Biochemist: The landmark of this site is an aspartate in a D-T-G motif, the signature of aspartic peptidases. The target is a Peptidase A2 domain-containing protein from Bacteroidota, and the binder is a minibinder of 88 residues. What does the surface around that aspartate ask of a binder?

Target: MTSLKLIQLNFSTGGYNLLARVIINGKPALFLVDTGSAQTVLDTDHMQKFVSQTELKRNARKNLAPGSTSVYSYIANIETLEIGSIVIKDYKATAVDLSHINRAFRGMGNPQVDGLLGCDLLRHCKATLKFEERVLELGALVEPTEAAQNAIIE

Starting binder: QNEVDLFEIFSNSLLYVLVEQNFSEKIFERFAKNHPSFKKYSYDSVKKAMLKQLKESKSNEEFAKGLMAKLGMTAEQFYELMNLIMIS

Backbone model:
């Protein structure tokens, strides 16, 4: 069981913007906590810090119809992703262009983000977000204690 | 999947930041040039309406429906404006 302290960004009257410090392939990264997304995504330009460029398509261009909010994505393999004390191995990360977020954050004096932490990982980590305390509480992966206690003690 | 819809994955809090920081008068002028019925609105009034609607809505879908009703937008106009704010 661990608690991960979150960084409060510059205040916005539209809500809370909380950053989590994580570790991707042994290197520090900043993720915006996004409970509104079913999936975690990483920024394409920032991925170069964490993975080799074998799967990146340098010439991938947006082929979007006018009025589309969709962007191209690709998959990169993350060998280790650490969220507090939780370690996820061989995570298949979706990468998209998040430059518009980072442009907005730069204009506010906020740090740049490497990705959005979505519900796929929040659910895997059994996370509870405590907004007022700026804490992400992480459940233990079911390594033994509660499941084993419940099964054995009976 | 080789495409992700950013409008679907961004929270209303994040959309609020994008409208606040990235919706410029230049973007509004570009949008209104393509949609002349919007020349009746000012940039400031549209930006305020978007920010207010984002604060009042519980979801991106509610935001879209509410703004479309308030400003008389088609879905195509709404998503074109969001494209300019979020991607362009």
């Amino acid at each position: 069981m661990t608690s991960l302290k979150l960084i409060q960004l510059n205040f916005s009257t539209g809500g809370y913007n909380l950053l989590a410090r994580v570790i991707i392939n042994g290197k520090p990264a900043l993720f915006l906590v996004d409970t509104g997304s079913a999936q975690t995504v990483l920024d394409t330009d920032h991925m170069q810090k964490f993975v080799s460029q074998t799967e990146l398509k340098r010439n991938a261009r947006k082929n979007l119809a006018p009025g589309s909010t969709s962007v191209y994505s690709y998959i990169a393999n993350i060998e280790t992703l650490e969220i507090g004390s939780i370690v996820i191995k061989d995570y298949k990360a979706t990468a998209v262009d998040l430059s518009h977020i980072n442009r907005a954050f730069r204009g506010m004096g906020n740090p740049q983000v490497d990705g959005l932490l979505g519900c796929d990982l929040l659910r895997h980590c059994k996370a509870t977000l405590k907004f007022e305390e700026r804490v992400l509480e992480l459940g233990a992966l079911v390594e033994p204690t509660e499941a084993a206690q419940n099964a054995i003690i009976e | 999947q080789n495409e992700v819809d950013l409008f679907e994955i961004f929270s209303n809090s994040l959309l609020y930041v994008l409208v606040e920081q990235n919706f410029s008068e230049k973007i509004f002028e570009r949008f209104a040039k393509n949609h002349p019925s919007f020349k009746k609105y000012s940039y400031d009034s549209v930006k305020k309406a978007m920010l207010k609607q984002l604060k009042e809505s519980k979801s991106n879908e509610e935001f879209a429906k509410g703004l479309m009703a308030k400003l008389g937008m088609t879905a195509e106009q709404f998503y074109e404006l969001m494209n300019l704010i979020m991607i362009s």

Structural biologist: That aspartate is D34. Near it the target offers greasy side chains (L32, V41, I101, F105, L116), a polar stretch around S68 and T69, and H100. The binder's first residues run along T69, V71 and S73, its helix 1 covers much of the greasy part, and its helix 6 sits by T69 and H100. Every structure and every binding outcome we discuss is computed; none has been measured. Each mutant is compared with the reference, the best design so far, which begins as the starting binder.

Biochemist: Take I9Y with L14Y. I9 sits in a loop and packs on the target's V41; L14, in helix 1, packs on L32, I101, F105 and L116. Could this pair cost the binder some of its grip on the target?

Structural biologist: Yes, the predicted grip loosens, and by a lot, so the reference stays. The model settles on no trustworthy pose, which leaves no new contacts to read. Perhaps the bulkier tyrosine rings fit poorly where aliphatic side chains sat, but the two mutations can't be separated.

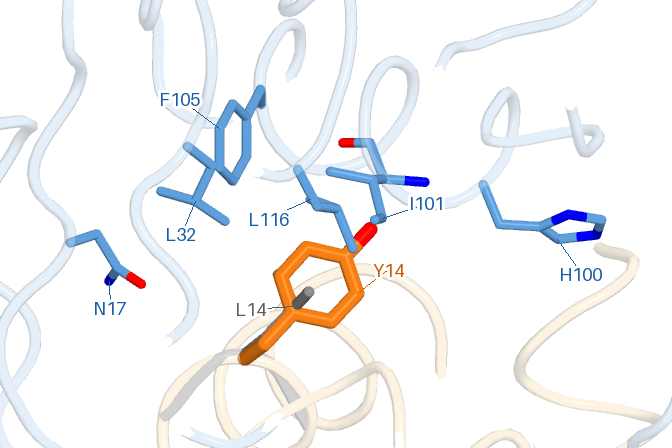
Close-up of L14Y, laid onto the earlier design's pose, with the old side chain gray, the new one orange and the target's residues blue, among them L32, I101, F105 and L116. Dashes in these pictures mark polar contacts in a single prediction; the discussion ignores those that don't recur across predictions.

Biochemist: Now L6V with I87G. L6, in a loop, shares a backbone-to-backbone H-bond with the target's T69 and packs on V71. I87, in helix 6, packs on T69 and V71, and its backbone H-bonds to H100. Assuming this mutant were built, would it beat the reference at binding the target?

Structural biologist: Probably not; it is predicted to fall far short, and the reference stays. V6 packs on T69 and V71 but loses the backbone H-bond, while G87 holds no steady contact. The binder's E3 also loses its backbone H-bond to S73. Glycine has no side chain to pack with, which is likely part of the problem.

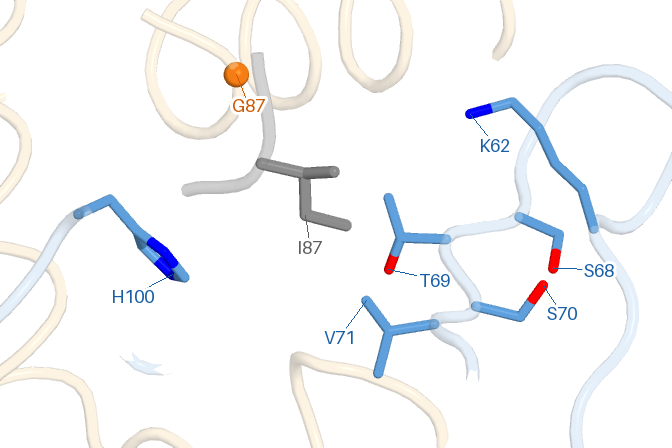
Close-up of I87G, with the target's K62, T69, V71 and H100 among the residues drawn.

Biochemist: Hey, I9H plus E80R: good idea or bad idea for binding? I9 packs on the target's V41, and E80, in helix 6, only grazes G67.

Structural biologist: Bad idea; predicted binding drops sharply, and the reference is unchanged. Again there is no reliable pose, so the contacts can't explain the result. A plausible factor is that histidine puts a polar ring where a greasy side chain met V41.

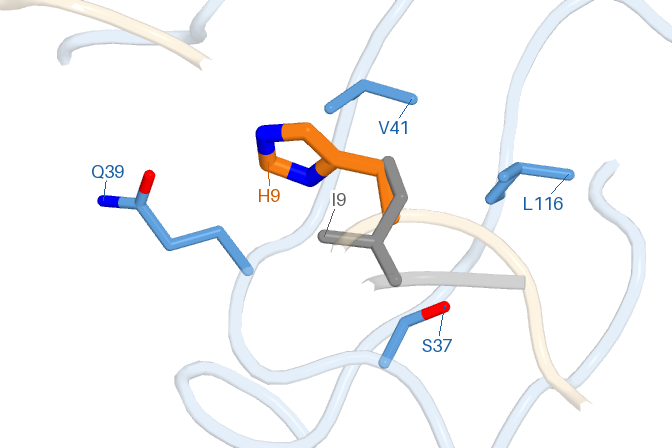
Close-up of I9H, with the target's S37, Q39, V41 and L116.

Biochemist: And L6V with N83R? L6 has its backbone H-bond with T69 and its packing on V71. N83, in helix 6, packs on the target's G67, and its side chain H-bonds to the backbone of S68. Had this pair been chosen, would the binder have held on more firmly?

Structural biologist: No, much less firmly, by prediction, so the reference stands. V6 keeps the backbone H-bond and packs on both T69 and V71. R83 merely skims G67 and S68, and N83's H-bond is gone. Elsewhere, E3 loses its H-bond to S73, and D5 no longer packs on T69. Arginine is long and charged, probably a poor swap for a compact polar side chain here.

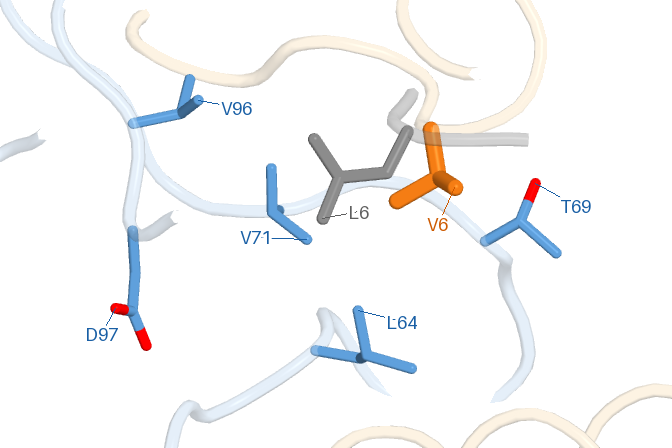
Close-up of L6V, with the target's L64, T69, V71 and V96 among the residues drawn.

Biochemist: What's F7W with I87R likely to do to binding? F7, in a loop, packs on the target's T69; I87 packs on T69 and V71, with its backbone H-bond to H100.

Structural biologist: Likely diminish it, and heavily, so nothing is carried forward. The prediction gives no dependable pose. Placing a charge where I87 met V71 may well hurt, but the tryptophan could matter just as much.

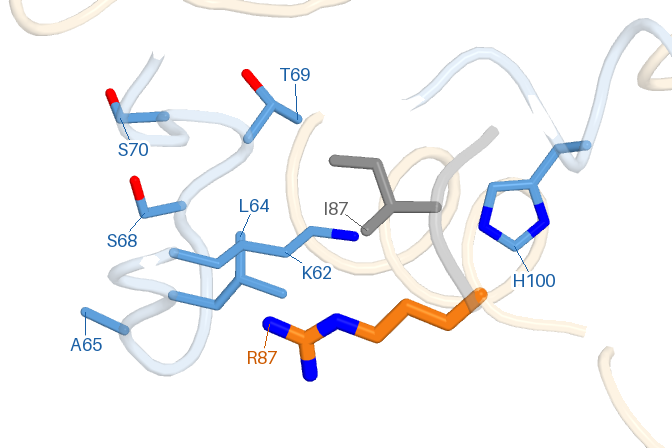
Close-up of I87R, with the target's K62, S68, T69 and H100 among the residues drawn.

Biochemist: Verdict on L14G with M86A? L14 packs on the target's L32, I101, F105 and L116. M86, in helix 6, H-bonds to H100 through its backbone.

Structural biologist: Detrimental, by a wide predicted margin; the reference holds. The model can't place this mutant with confidence. Glycine removes the whole side chain that filled the greasy patch, a likely contributor. The share owed to M86A is unknown.

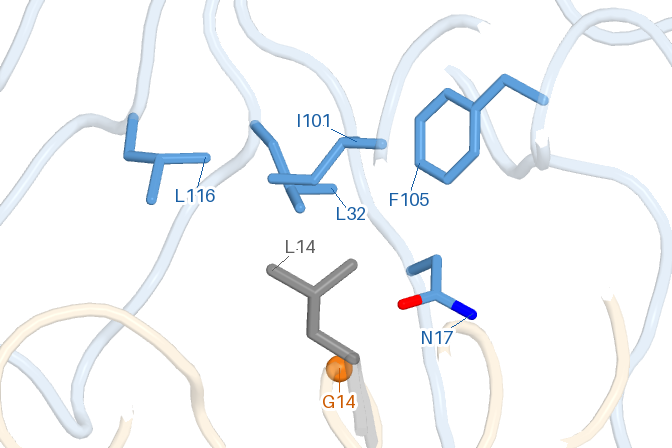
Close-up of L14G, laid onto the earlier design's pose, with the target's L32, I101, F105 and L116 among the residues drawn.

Biochemist: Consider I9F with M82T. I9 packs on the target's V41, and M82, in helix 6, comes only lightly near T69. Could the pair cost the binder some grip?

Structural biologist: Yes, the grip is expected to loosen greatly, and the reference stays. No credible pose emerges. Phenylalanine is as greasy as isoleucine, so lost greasiness can't be the reason at position 9; a bulky ring in that spot might be.

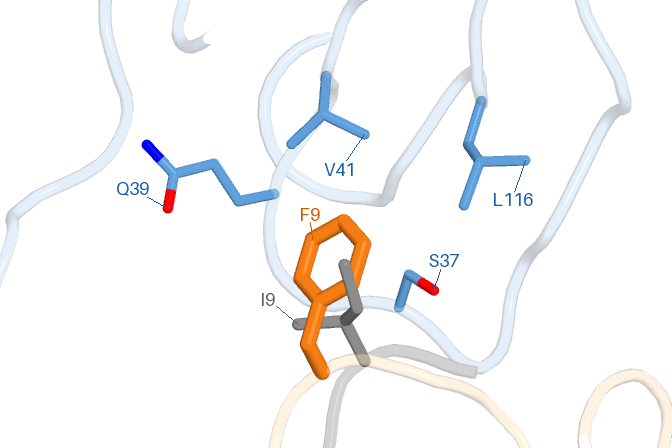
Close-up of I9F, with the target's S37, Q39, V41 and L116.

Biochemist: What about D5L with Q21M? D5, in the binder's first strand, H-bonds to the target's T69 and packs on it. Q21, in helix 1, packs on A104 and M108. If built, would this mutant beat the reference?

Structural biologist: Probably not; the prediction puts it far behind, so the reference remains. Its pose is too uncertain to read. Leucine's side chain can't form the H-bond that D5 makes to T69, which may explain some of the loss. Q21M can't be judged separately.

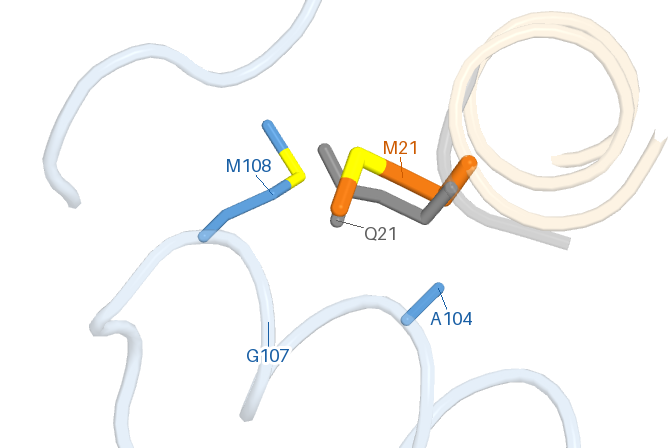
Close-up of Q21M, with the target's A104, G107 and M108.

Biochemist: N2H plus F10Y: good idea or bad? N2, in a loop, shares a backbone-to-backbone H-bond with the target's S73. F10, also in a loop, packs on L98, I101 and L116.

Structural biologist: Good idea; predicted affinity rises, and both mutations carry forward into a new reference. H2 keeps the backbone H-bond, adds a second from its backbone to S73, and packs on that serine. Y10 H-bonds to H100 and packs on H100, I101 and L116, giving up L98. The binder's I9 gains a backbone H-bond with A38, though L14 loses L32 and V17 loses F105. Tyrosine offers a ring plus a polar hydroxyl, which probably suits this mixed spot, but N2H may share the credit.

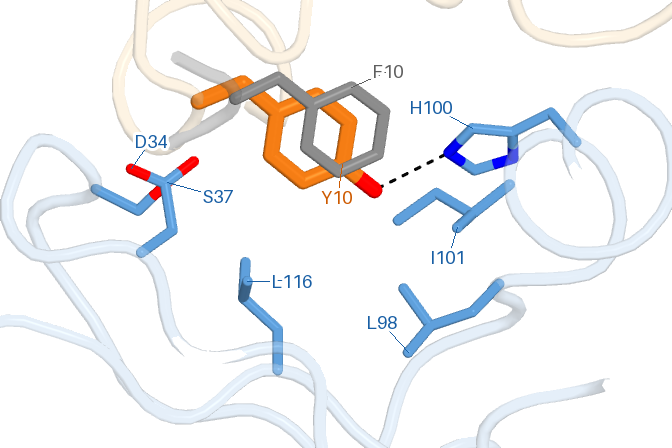
Close-up of F10Y, with the target's L98, H100, I101 and L116 among the residues drawn.

Biochemist: Against that new reference, D5Y with F7W. D5 H-bonds to the target's T69 and packs on it, and F7 packs on T69 too. Had this pair been chosen, would the binder have held on more firmly?

Structural biologist: No, far less firmly, as modelled, and the reference is kept. There is no confident placement, so the contacts leave the cause open. Two large rings crowding around one small threonine is a reasonable guess.

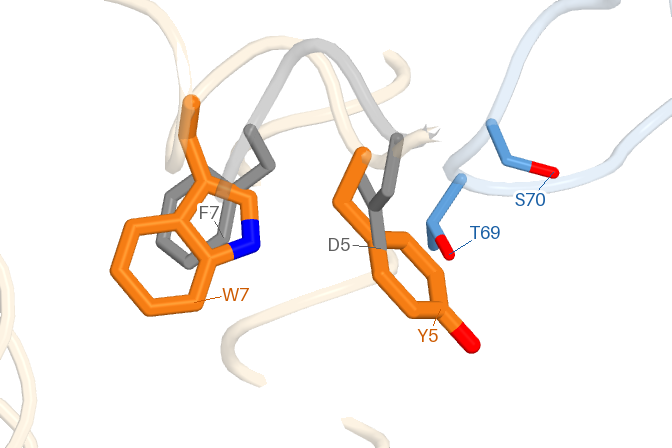
Close-up of D5Y and F7W, with the target's T69 and S70.

Biochemist: What's M86Y with I87H likely to do? In the current reference, M86 packs on the target's T69 and its backbone H-bonds to H100, while I87 packs on N63.

Structural biologist: Likely diminish binding, with a large predicted drop; the reference stays. Y86 packs on V71 and H100, and its side chain H-bonds to the backbone of D97, but M86's own contacts are lost. H87 finds nothing steady. The binder's I9 also swaps its backbone H-bond with A38 for one to S37. Given what Y86 gains, these contacts don't fully explain so large a fall.

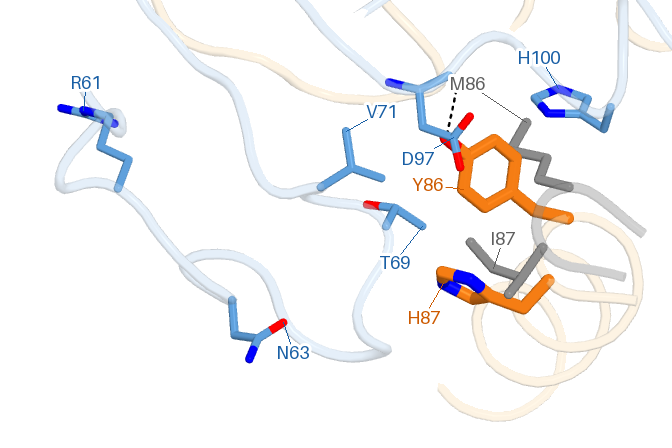
Close-up of M86Y and I87H, with the target's N63, T69, V71, D97 and H100 among the residues drawn.

Biochemist: Verdict on Y10F with N83R? Y10 H-bonds to the target's H100 and packs on H100, I101 and L116. N83 packs on G67 and H-bonds to the backbone of S68.

Structural biologist: Detrimental, according to the prediction, so Y10 and N83 stay. F10 regains L98 and keeps I101 and L116 but loses H100 entirely. R83 packs only on S68. The binder's I87 does gain contacts with T69, V71 and H100, evidently not enough. Phenylalanine has no hydroxyl for an H-bond, a likely part of the loss.

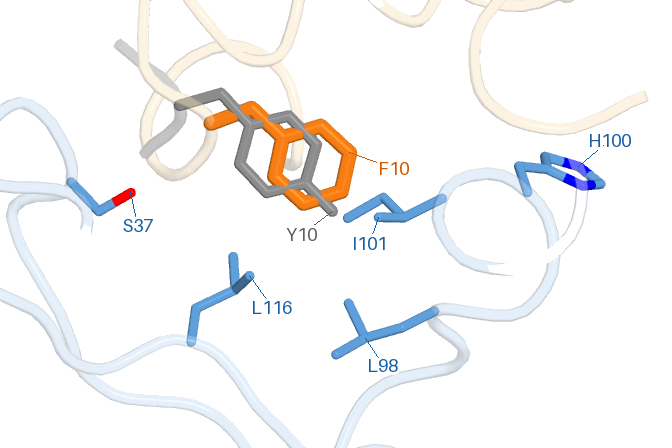
Close-up of Y10F, with the target's L98, H100, I101 and L116 among the residues drawn.

Biochemist: Could E8D with N22H cost the binder some grip? E8, in a loop, lies lightly against the target's A38. N22, in helix 1, H-bonds through its side chain to the backbone of H100.

Structural biologist: Yes, the predicted grip loosens, and the reference stands. H22 packs on H100, R103 and A104, but N22's H-bond disappears. D8 just brushes G36 and S37. Meanwhile Y10 loses H100, and I9 loses its backbone H-bond with A38. The added packing probably doesn't repay the lost H-bonds.

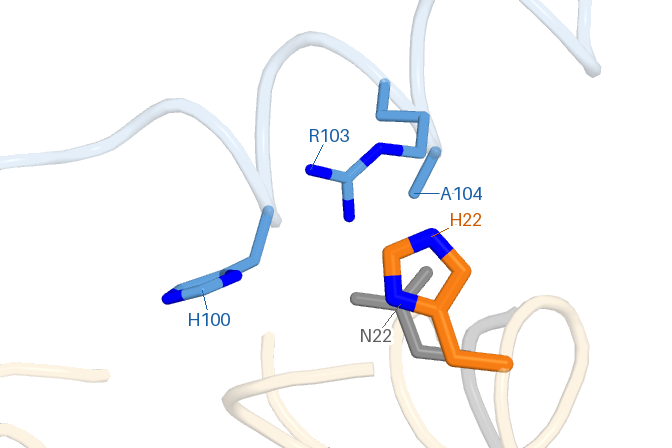
Close-up of N22H, with the target's H100, R103 and A104.

Biochemist: Next, E20Q with N83S. E20, in helix 1, barely reaches the target's T13. N83 packs on G67 and H-bonds to the backbone of S68. Built as a mutant, would it beat the reference?

Structural biologist: Most likely, yes; it is predicted to bind better, and both mutations join the reference. S83 packs on G67, S68 and T69, although N83's H-bond is gone. Q20 still makes only light contact, with S12 and T13. The binder's E80 now packs on G67, and I87 on K62 and T69. A small serine may simply sit closer to this surface, though E20Q can't be ruled out as a helper.

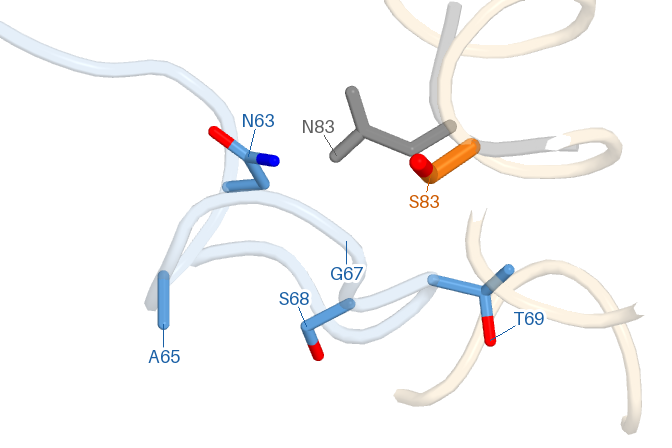
Close-up of N83S, with the target's N63, G67, S68 and T69 among the residues drawn.

Biochemist: Y10Q plus S83R: good idea or bad? Y10 has its H-bond to the target's H100 and its packing on H100, I101 and L116; S83 packs on G67, S68 and T69.

Structural biologist: Bad idea; binding is predicted to drop, and the reference stays. Q10 keeps an H-bond to H100 but loses all the packing. R83 holds G67 and S68 but not T69. The binder's L6 and M86 gain H100, while E3 loses its H-bond to S73. Glutamine has no ring to cover the greasy residues, which probably matters.

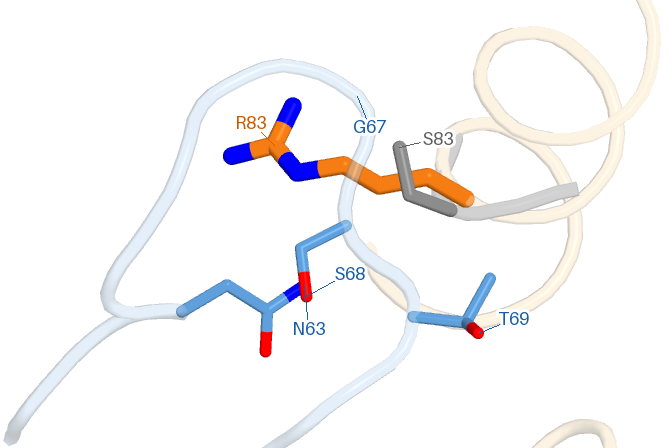
Close-up of S83R, with the target's N63, G67, S68 and T69.

Biochemist: Had L14Q with K55P been chosen, would the binder have held on more firmly? L14 now packs on the target's L32 and I101, and K55, in helix 4, passes lightly by G14.

Structural biologist: No, less firmly, by prediction; the reference is unchanged. Q14 keeps L32 but drops I101, which the binder's V17 picks up. P55 has no steady contact. Y10's H-bond to H100 and S88's backbone H-bond to R103 are lost as well. A polar glutamine likely suits the greasy patch less than leucine.

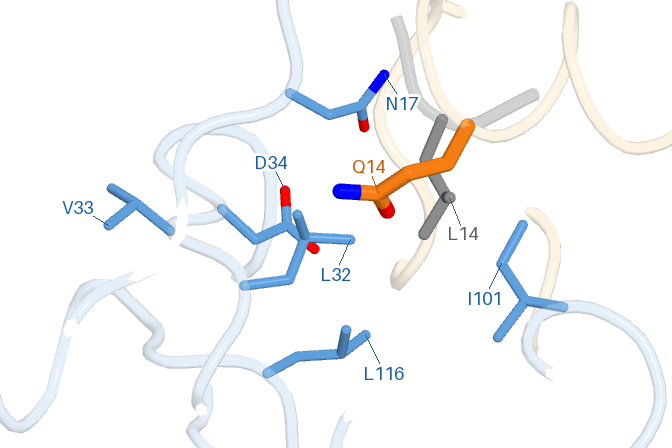
Close-up of L14Q, with the target's L32, D34, I101 and L116 among the residues drawn.

Biochemist: What's Y16A with N22K likely to do to binding? Y16, in helix 1, packs on the target's T13 and G14; N22 H-bonds to the backbone of H100.

Structural biologist: Likely diminish it, with a large predicted loss, so the reference stays. A16 is too small to keep any steady contact. K22 loses the H-bond and sits near R103, which carries the same charge, so repulsion is a likely factor. E3 and S88 also lose their backbone H-bonds to S73 and R103.

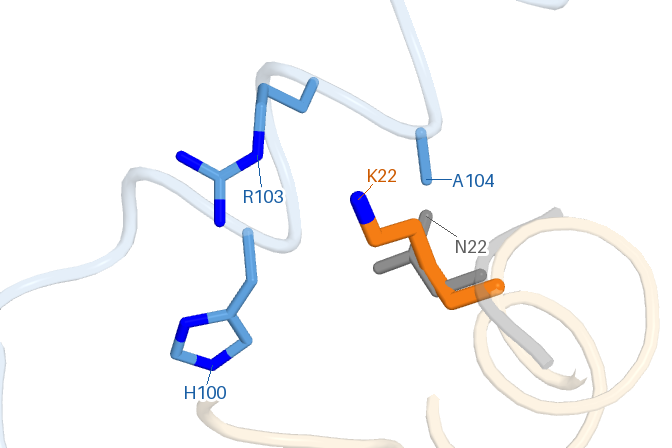
Close-up of N22K, with the target's H100, R103 and A104.

Biochemist: Verdict on Y10N with N22K? Y10 H-bonds to the target's H100 and packs on H100, I101 and L116, and N22 H-bonds to the backbone of H100.

Structural biologist: Detrimental, with a large predicted drop; the reference is kept. No firm pose comes out, so the contacts are silent. Asparagine has no ring to replace tyrosine's, a probable contributor alongside the added lysine charge.

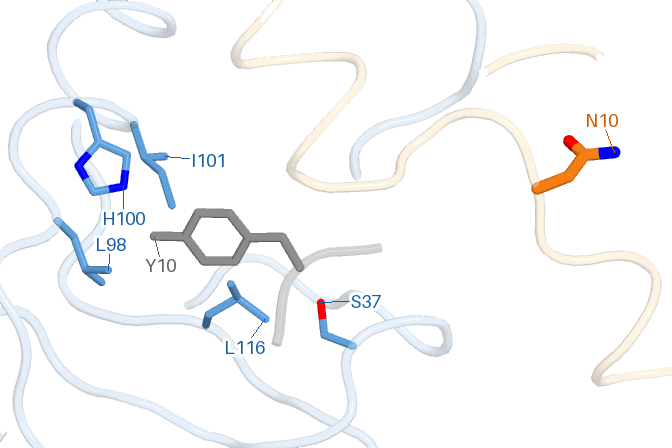
Close-up of Y10N, laid onto the earlier design's pose, with the target's L98, H100, I101 and L116 among the residues drawn.

Biochemist: So which design ends up best?

Structural biologist: The reference that took on E20Q and N83S, on top of N2H and F10Y. It is predicted to bind better than the starting binder, with a confident modelled interface. Its S11 also H-bonds to the target's D34, the landmark we began with.

Best design: QHEVDLFEIYSNSLLYVLVQQNFSEKIFERFAKNHPSFKKYSYDSVKKAMLKQLKESKSNEEFAKGLMAKLGMTAEQFYELMSLIMIS

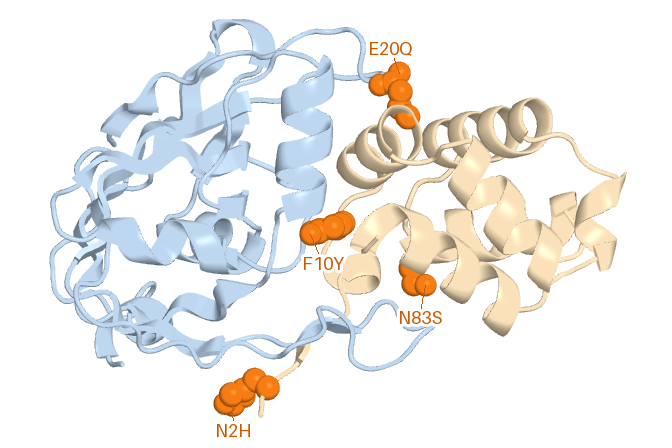
The whole complex, target pale blue and binder pale orange, with the side chains that differ from the start shown as orange spheres.

Biochemist: Then what does this target want from a binder?

Structural biologist: The predictions favor a tyrosine at position 10, with a ring for I101 and L116 and a hydroxyl beside H100. Phenylalanine, glutamine and asparagine all came in pairs that did worse there. At 14 they favor leucine against the greasy patch; tyrosine, glycine and glutamine all sat in losing pairs. Isoleucine looks best at 9, where three different rings went with large drops.

Along the T69 to S73 stretch, keep the backbone H-bonds of residues 2 to 6, and keep D5 for T69. At 83, small and polar looks best: serine came with a gain, and arginine with a loss all three times. At 87, keep isoleucine rather than glycine, arginine or histidine. At 22, keep asparagine for the backbone of H100, and avoid a positive charge near R103.

Every mutant carried two mutations, so these are leanings rather than proofs. The safest reading is to match greasy with greasy, keep side chains compact near G67 and S68, and protect the H-bonds around H100 and T69.